Scientist: The target is an antibiotic biosynthesis monooxygenase family protein from Sphingopyxis: MSHSIIWQFTVAPDNCEAFEAGYRPDGPWAALFAQAEGFIETQLLKDAEQPGVYLTIDRWASLQAFGRFKSEHAIPYAALDASFDGLAATERRIGAYHHV

The starting binder is a nanobody, numbered sequentially along its chain: QVQLQESGGGLVQAGGSLRLSCAASGRIKYIFVMGWFRQAPGKEREFVAAVNLVLGRTYNADSVKGRFTISRDNAKNTVSLQMNSLKPEDTAVYYCAAGRTFAVESVDYSYWGQGTQVTVSS

Here is the predicted structure of the unmutated complex.
Amino acid sequence: MSHSIIWQFTVAPDNCEAFEAGYRPDGPWAALFAQAEGFIETQLLKDAEQPGVYLTIDRWASLQAFGRFKSEHAIPYAALDASFDGLAATERRIGAYHHV
Amino acid sequence: QVQLQESGGGLVQAGGSLRLSCAASGRIKYIFVMGWFRQAPGKEREFVAAVNLVLGRTYNADSVKGRFTISRDNAKNTVSLQMNSLKPEDTAVYYCAAGRTFAVESVDYSYWGQGTQVTVSS
């Protein structure tokens, strides 16, 4: 059963262009996820009413596939995460949702 | 396709400096990291340094911190490795590498140069 993991970010105006370059579906996060078995897609949504507010929606074949990705790609995951550190002012996991 | 061309290798005395350059061409708009690896005879290829092409942030292997500095050119198609205080142990073939995501392991890099020899004599 596929699952979507949803994150919310707030991003200062000066950082929005770099944030979008990193988190777009053809960006480096997507390229890392695509190396994992069970990754389906990522989406980047910009809030239509709140400047600098974004959601990412990462779809996986299962939560177990996402768990395997994090353990098997832990080093490149941590390196990529650190390379974008501080780009967003806030980062919050909204949750994980299965598709009905 | 991305092509990488290294330059700047050579022979140098211990304590000296060299600057390596790597020019990227082709479909470079999808490259998010460029970096350097090195391989000495009989040893495995090891990470040296990398730069995140989105933010310009850098990461150096512990063995070269304080001596080597990776930077990117303002043209954004070229990265350089300034190597100071060189030691005989730095003798290796140095490879430029590029990838679609930021990483410090060779398996995560998709494009490689042919390598340039750096030899540090005592």
């Amino acid at each position: 059963m596929s699952h979507s993991i949803i994150w919310q970010f707030t991003v200062a105006p000066d950082n929005c262009e770099a944030f979008e370059a990193g988190y777009r579906p053809d960006g480096p996060w997507a390229a890392l996820f695509a190396q994992a078995e069970g990754f389906i897609e990522t989406q980047l949504l910009k809030d239509a009413e709140q400047p600098g507010v974004y959601l990412t929606i990462d779809r996986w074949a299962s939560l177990q596939a996402f768990g395997r990705f994090k353990s098997e790609h832990a080093i490149p995951y941590a390196a990529l995460d650190a390379s974008f550190d501080g780009l967003a002012a806030t980062e919050r996991r909204i949750g994980a949702y299965h598709h009905v | 396709q991305v092509q990488l061309q290294e330059s700047g290798g050579g022979l140098v005395q211990a304590g000296g400096s060299l600057r390596l350059s790597c020019a990227a061409s082709g479909r470079i708009k999808y490259i998010f990291v460029m970096g350097w690896f090195r391989q000495a005879p009989g040893k495995e290829r090891e990470f040296v340094a990398a730069v995140n092409l989105v933010l310009g942030r850098t990461y150096n292997a512990d063995s070269v911190k304080g001596r080597f500095t990776i930077s990117r050119d303002n043209a954004k198609n070229t990265v350089s490795l300034q190597m100071n205080s060189l030691k005989p142990e730095d003798t290796a073939v140095y490879y430029c590498a590029a990838g679609r995501t930021f990483a410090v392991e060779s398996v995560d890099y998709s494009y490689w140069g042919q390598g340039t020899q750096v030899t540090v004599s005592s």

Where do they meet?

Colleague: At a mostly helical patch, where the target's Ala18, Ala21, Pro28, Ala79, Leu80, Ser83 and Phe84 form a largely nonpolar surface. The binder reaches it with Phe32 in CDR1, Asn52, Val54, Leu55 and Arg57 in CDR2, and Thr101 and Phe102 in CDR3. All structures and binding effects here are computed, not measured.

Scientist: Call the best design so far the template. Would p.Val54Ile bind better or worse than the starting template?

Colleague: Better, the prediction says. The binder's Val54 rests on the target's Ala18 and Ala21. Isoleucine keeps both and also reaches Pro28 and Phe84, so its extra carbon probably fills spare room in a hydrophobic hollow. Ile54 joins the template.

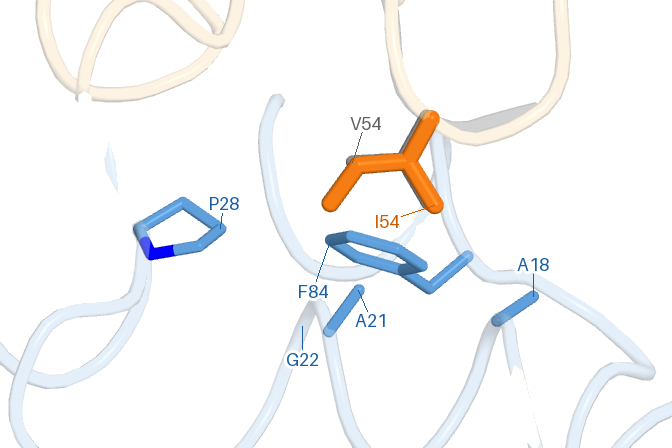
The p.Val54Ile edit beside target Ala18, Ala21, Pro28 and Phe84, with the old side chain gray, the new one orange and target residues blue. Dashes in these pictures mark polar contacts in a single prediction; the text follows the consensus of the predictions, so the two can differ.

Scientist: Does p.Tyr30Phe + p.Arg57Thr strengthen or weaken the complex?

Colleague: It weakens the modelled complex. In CDR1, Phe30 lies against the target's Asp26 just as tyrosine does. The template's Arg57 hydrogen-bonds to the target backbone at Ser83 and Asp85, whereas the shorter threonine reaches only Ser83. That lost bond may matter, but the two edits cannot be separated. Neither is kept.

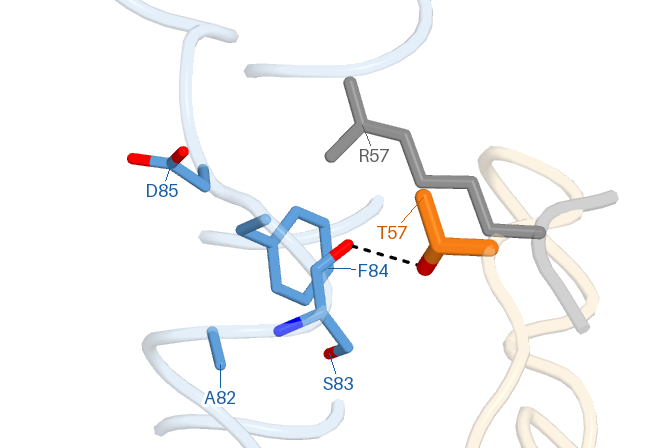
The p.Arg57Thr edit near target Ser83 and Asp85.

Scientist: Is p.Tyr30Ser + p.Arg57Pro bad news for binding?

Colleague: Yes, very bad news in the prediction. The binder's small Ser30 loses hold of the target's Asp26. Pro57 touches Ser83 but cannot donate hydrogen bonds, and the binder's Asn52 also loses its bond to the Ser83 backbone. New contacts elsewhere, including with the target's Leu87 and Ala31, apparently fail to compensate. Either edit could be responsible.

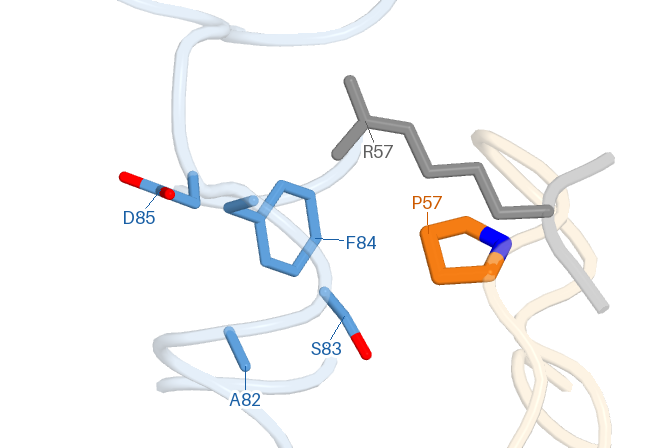
The p.Arg57Pro edit near target Ser83 and Asp85.

Scientist: Does the p.Arg57Asp variant hold the target more tightly?

Colleague: Seemingly not; its predicted grip loosens greatly. It has no reliable placement, so I can only reason from the template. Aspartate cannot replace arginine as a donor to the target backbone, and it would bring negative charge near the target's Asp85. Arg57 stays.

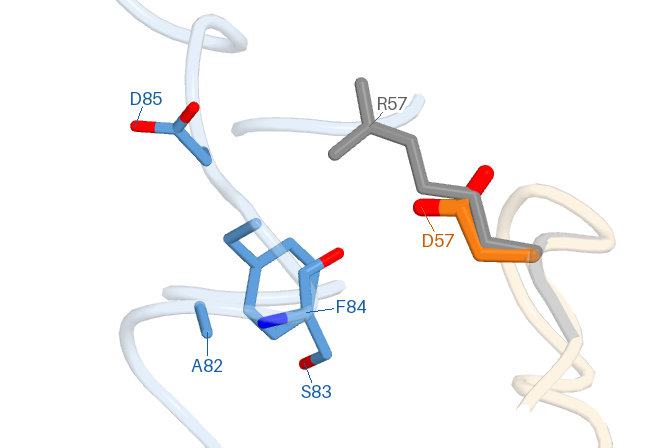
The p.Arg57Asp variant laid onto the template's pose, near target Ser83 and Asp85.

Scientist: Judge p.Tyr30His + p.Leu55Val: does binding drop?

Colleague: No, predicted binding climbs. The binder's His30 still lies against the target's Asp26 and adds a hydrogen bond to it. Val55 keeps leucine's contact with the target's Phe84 and gains Leu87. Nearby, the binder's Asn52 trades its bond to the Ser83 backbone for packing against Ser83 and Phe84. A polar ring suits an acidic neighbor, and valine suits hydrophobic ones, but the credit belongs to the pair. Both enter the template.

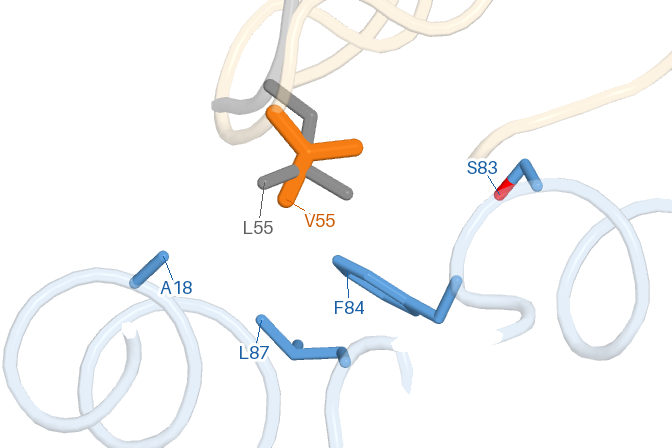
The p.Leu55Val edit near target Phe84 and Leu87.

Scientist: What is the expected outcome of p.Arg57Phe?

Colleague: Probably improved binding. Phenylalanine gives up arginine's backbone hydrogen bonds and its contact with the target's Asp85, keeping only the packing on Ser83. Elsewhere, the binder's Arg100 comes against the target's Ala31. So those bonds are dispensable, perhaps because a flat ring covers this spot well without having to immobilize a long, flexible chain. Phe57 is carried forward.

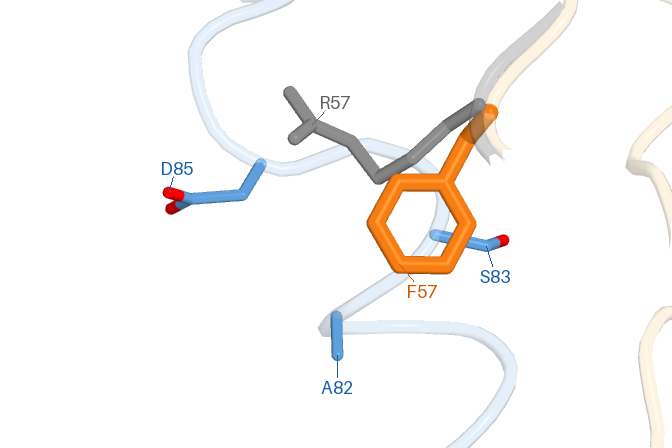
The p.Arg57Phe edit near target Ala82, Ser83 and Asp85.

Scientist: Would p.Asp108Gly bind better or worse than the template?

Colleague: Neither; it is predicted to be about the same. Asp108, in the binder's CDR3, only grazes the target's Gln35 and Pro76, and glycine makes no lasting contact. The binder's Phe57 gains Ala82 while its Arg100 loses Ala31. The aspartate seems to contribute little, and the template is unchanged.

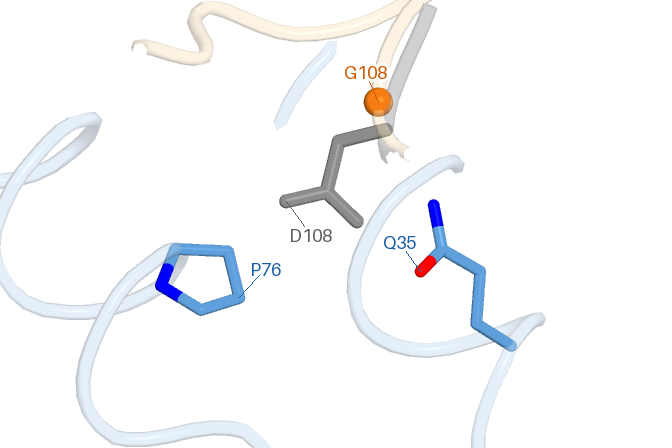
The p.Asp108Gly edit near target Gln35 and Pro76.

Scientist: Does p.Glu105Leu strengthen or weaken the complex?

Colleague: It weakens it sharply in the model. The binder's Glu105 just brushes the target's Ile75 and Pro76, and leucine finds no stable partner. The binder shifts on the target, and its Arg100 loses Ala31. Such faint starting contacts hardly explain the drop; glutamate may help CDR3 keep its shape. It stays.

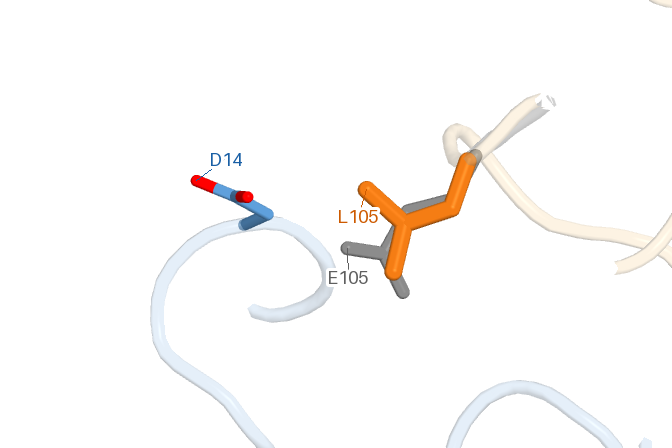
The p.Glu105Leu edit with the old binder laid onto the new pose and target Asp14 drawn.

Scientist: Is p.Asn52Phe bad news for binding?

Colleague: Yes, the predicted loss is large. In this template, the binder's Asn52 hydrogen-bonds to the target's Ser83 and fits against Ser83 and Phe84. The variant has no trustworthy bound position. A bulky ring would remove that bond and probably crowd a snug spot, so Asn52 remains.

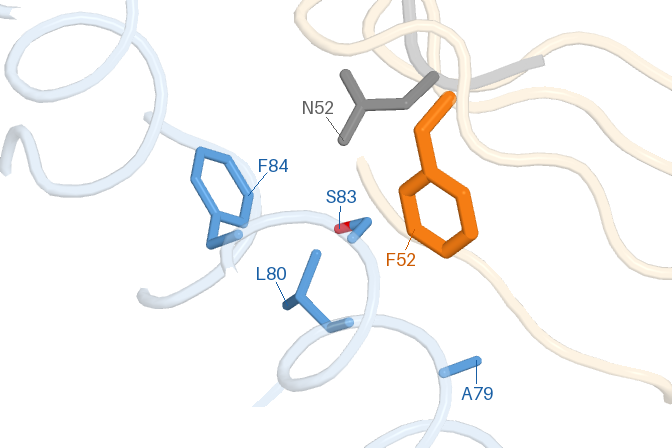
The p.Asn52Phe edit near target Ser83 and Phe84.

Scientist: Does the p.Ile54Tyr variant hold on more tightly?

Colleague: Seemingly not; its modelled grip is far looser. Tyrosine keeps the target's Ala21 and hydrogen-bonds to Arg24, but abandons Ala18, Pro28 and Phe84. Despite some gains elsewhere, the binder's Asn52, Val55 and Phe102 also lose packing. The hollow seems to have room for isoleucine but not for a large ring. Ile54 stays.

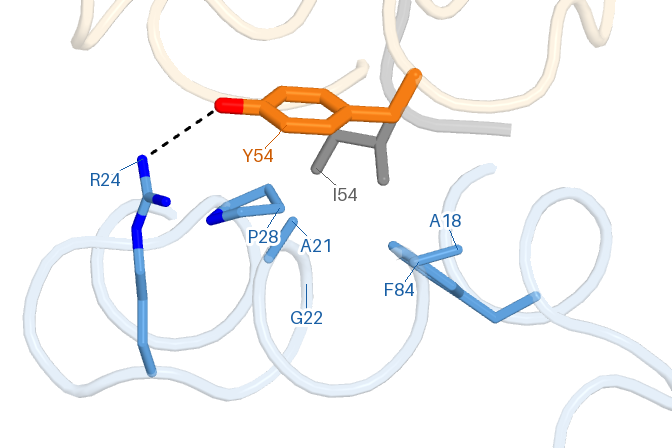
The p.Ile54Tyr edit among target Ala18, Ala21, Arg24, Pro28 and Phe84.

Scientist: Judge p.Phe57Leu: does binding drop?

Colleague: Yes, it drops steeply in the prediction. Leucine touches the target's Ser83 just as phenylalanine does, and the binder's Asn52 even regains its backbone bond there, so the contacts do not explain it. Hydrophobicity alone seems insufficient. Phenylalanine and arginine both end in a broad, flat group, which may be what this position needs. Phe57 is retained.

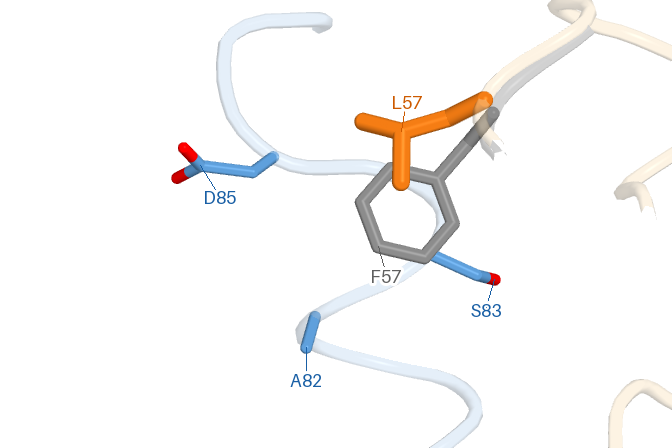
The p.Phe57Leu edit near target Ala82, Ser83 and Asp85.

Scientist: What is the expected outcome of p.Ala103Asn?

Colleague: Probably much diminished binding. The binder's Ala103 sits at the very edge of contact with the target's Ala79, while asparagine presses against Pro76. A polar amide may be poorly satisfied beside these nonpolar residues, or it may disturb the binder's neighboring Phe102. The template keeps alanine.

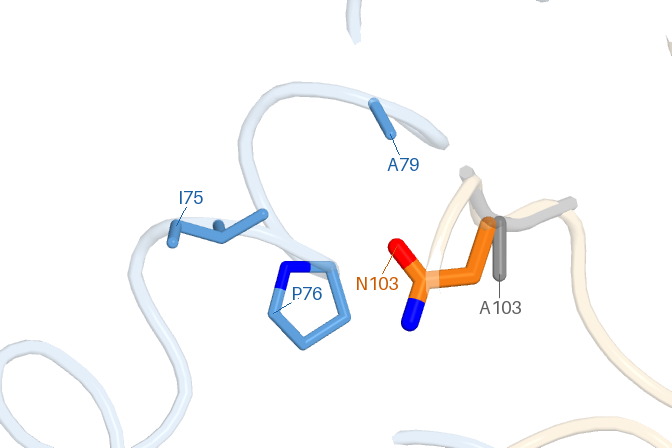
The p.Ala103Asn edit near target Ile75, Pro76 and Ala79.

Scientist: Would p.His30Tyr + p.Phe32Leu bind better or worse than the template?

Colleague: Far worse, by prediction, and with no dependable pose. In the template, His30 meets the target's Asp26 and Phe32 covers Gly27 and Pro28. Aromatic rings often sit well on glycine and proline, and leucine lacks that flat face. Earlier templates dock with Tyr30, which casts suspicion on Leu32, but this trial does not isolate it. Both edits are dropped.

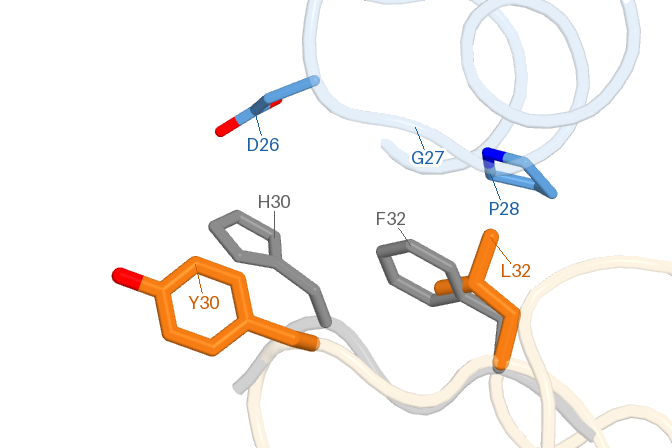
The p.His30Tyr + p.Phe32Leu variant laid onto the template's pose, near target Asp26, Gly27 and Pro28.

Scientist: Does p.Phe32Ile + p.Phe102Leu strengthen or weaken the complex?

Colleague: It greatly weakens the computed complex, whose arrangement becomes uncertain. The binder loses two rings at once: Phe32 over the target's Gly27 and Pro28, and Phe102 against Ala79, Leu80 and Ser83. Smaller branched side chains probably cover these surfaces less well, though I cannot divide the blame. Both phenylalanines stay.

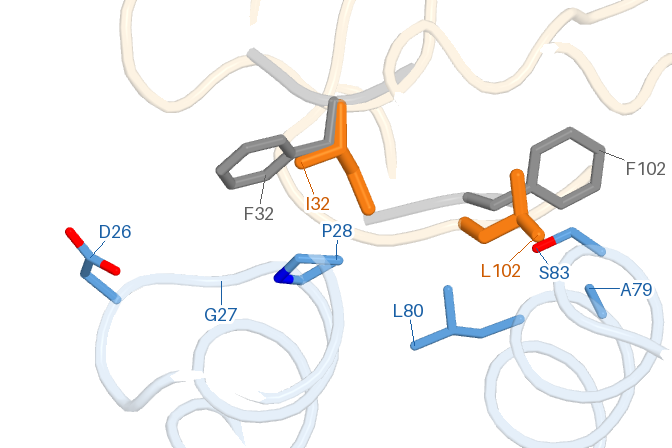
The p.Phe32Ile + p.Phe102Leu variant laid onto the template's pose, near target Gly27, Pro28, Ala79, Leu80 and Ser83.

Scientist: Is p.Ala103Phe bad news for binding?

Colleague: Yes, predicted binding falls. Where the binder's alanine skims the target's Ala79, the ring makes no consistent contact, so it adds bulk without packing. Since both a polar and a nonpolar enlargement fare worse, this position probably favors a small side chain. Ala103 remains.

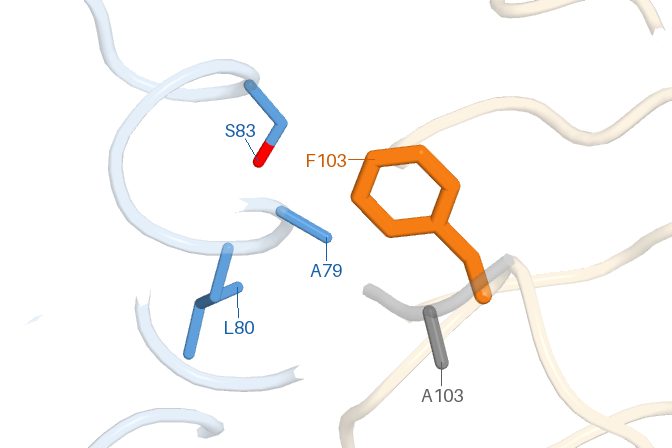
The p.Ala103Phe edit near target Ala79, Leu80 and Ser83.

Scientist: Does the p.Asp108Ser variant hold on more tightly?

Colleague: Seemingly not; its predicted grip stays similar. Serine lacks even aspartate's marginal contact with the target's Gln35 and Pro76. As with glycine, removing the charge makes little difference, which suggests a peripheral position. The template keeps Asp108.

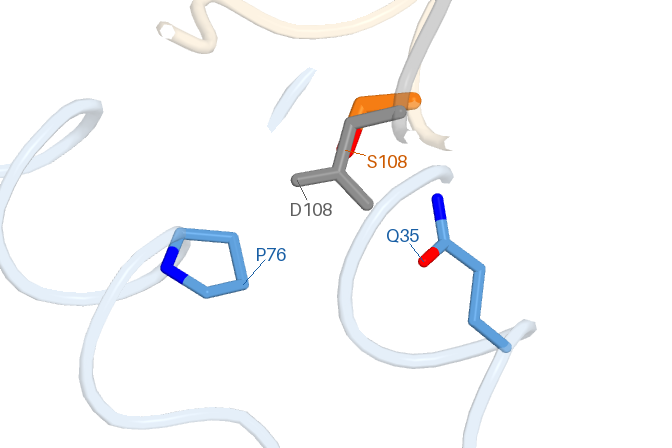
The p.Asp108Ser edit near target Gln35 and Pro76.

Scientist: Which design comes out best overall?

Colleague: The one carrying p.Tyr30His + p.Val54Ile + p.Leu55Val + p.Arg57Phe. It is predicted to bind far better than the starting nanobody, and its interface is modelled with confidence. Its sequence is: QVQLQESGGGLVQAGGSLRLSCAASGRIKHIFVMGWFRQAPGKEREFVAAVNLIVGFTYNADSVKGRFTISRDNAKNTVSLQMNSLKPEDTAVYYCAAGRTFAVESVDYSYWGQGTQVTVSS

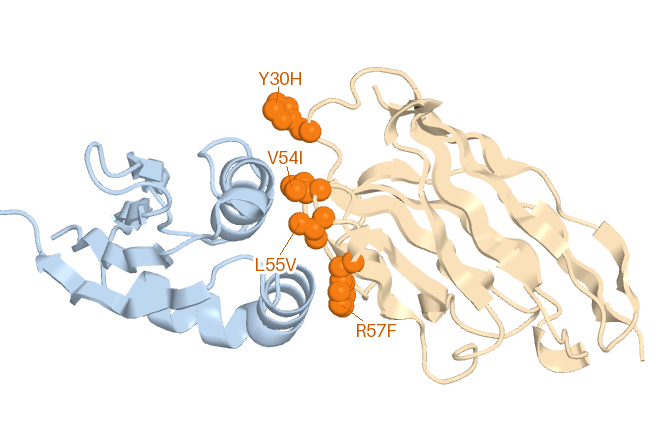
The whole final complex, with the target pale blue, the binder pale orange and the side chains that differ from the start as orange spheres.

Scientist: So what does this target want from a binder?

Colleague: The predictions favor closely fitted, mostly nonpolar packing. In CDR2, that means a medium branched residue, Ile54, among the target's Ala18, Ala21, Pro28 and Phe84, a compact polar Asn52 bonding to Ser83, and an aromatic Phe57 over Ser83. Val55 on the target's Phe84 and Leu87 and His30 beside its Asp26 are supported only as a pair.

The binder's Phe32 covers the target's Gly27 and Pro28, and its Phe102 covers Ala79, Leu80 and Ser83. Both look best left aromatic, although they are only ever changed in double edits. In CDR3, Thr101 bonds to the target's Pro28 backbone and Arg100 rests on Ala31, though neither is tested by an edit.

Binder position 108 tolerates glycine or serine. The predictions argue against large rings at 52 and 54, aspartate or leucine at 57, enlarging Ala103, and putting leucine in place of Glu105, however lightly that glutamate touches the target.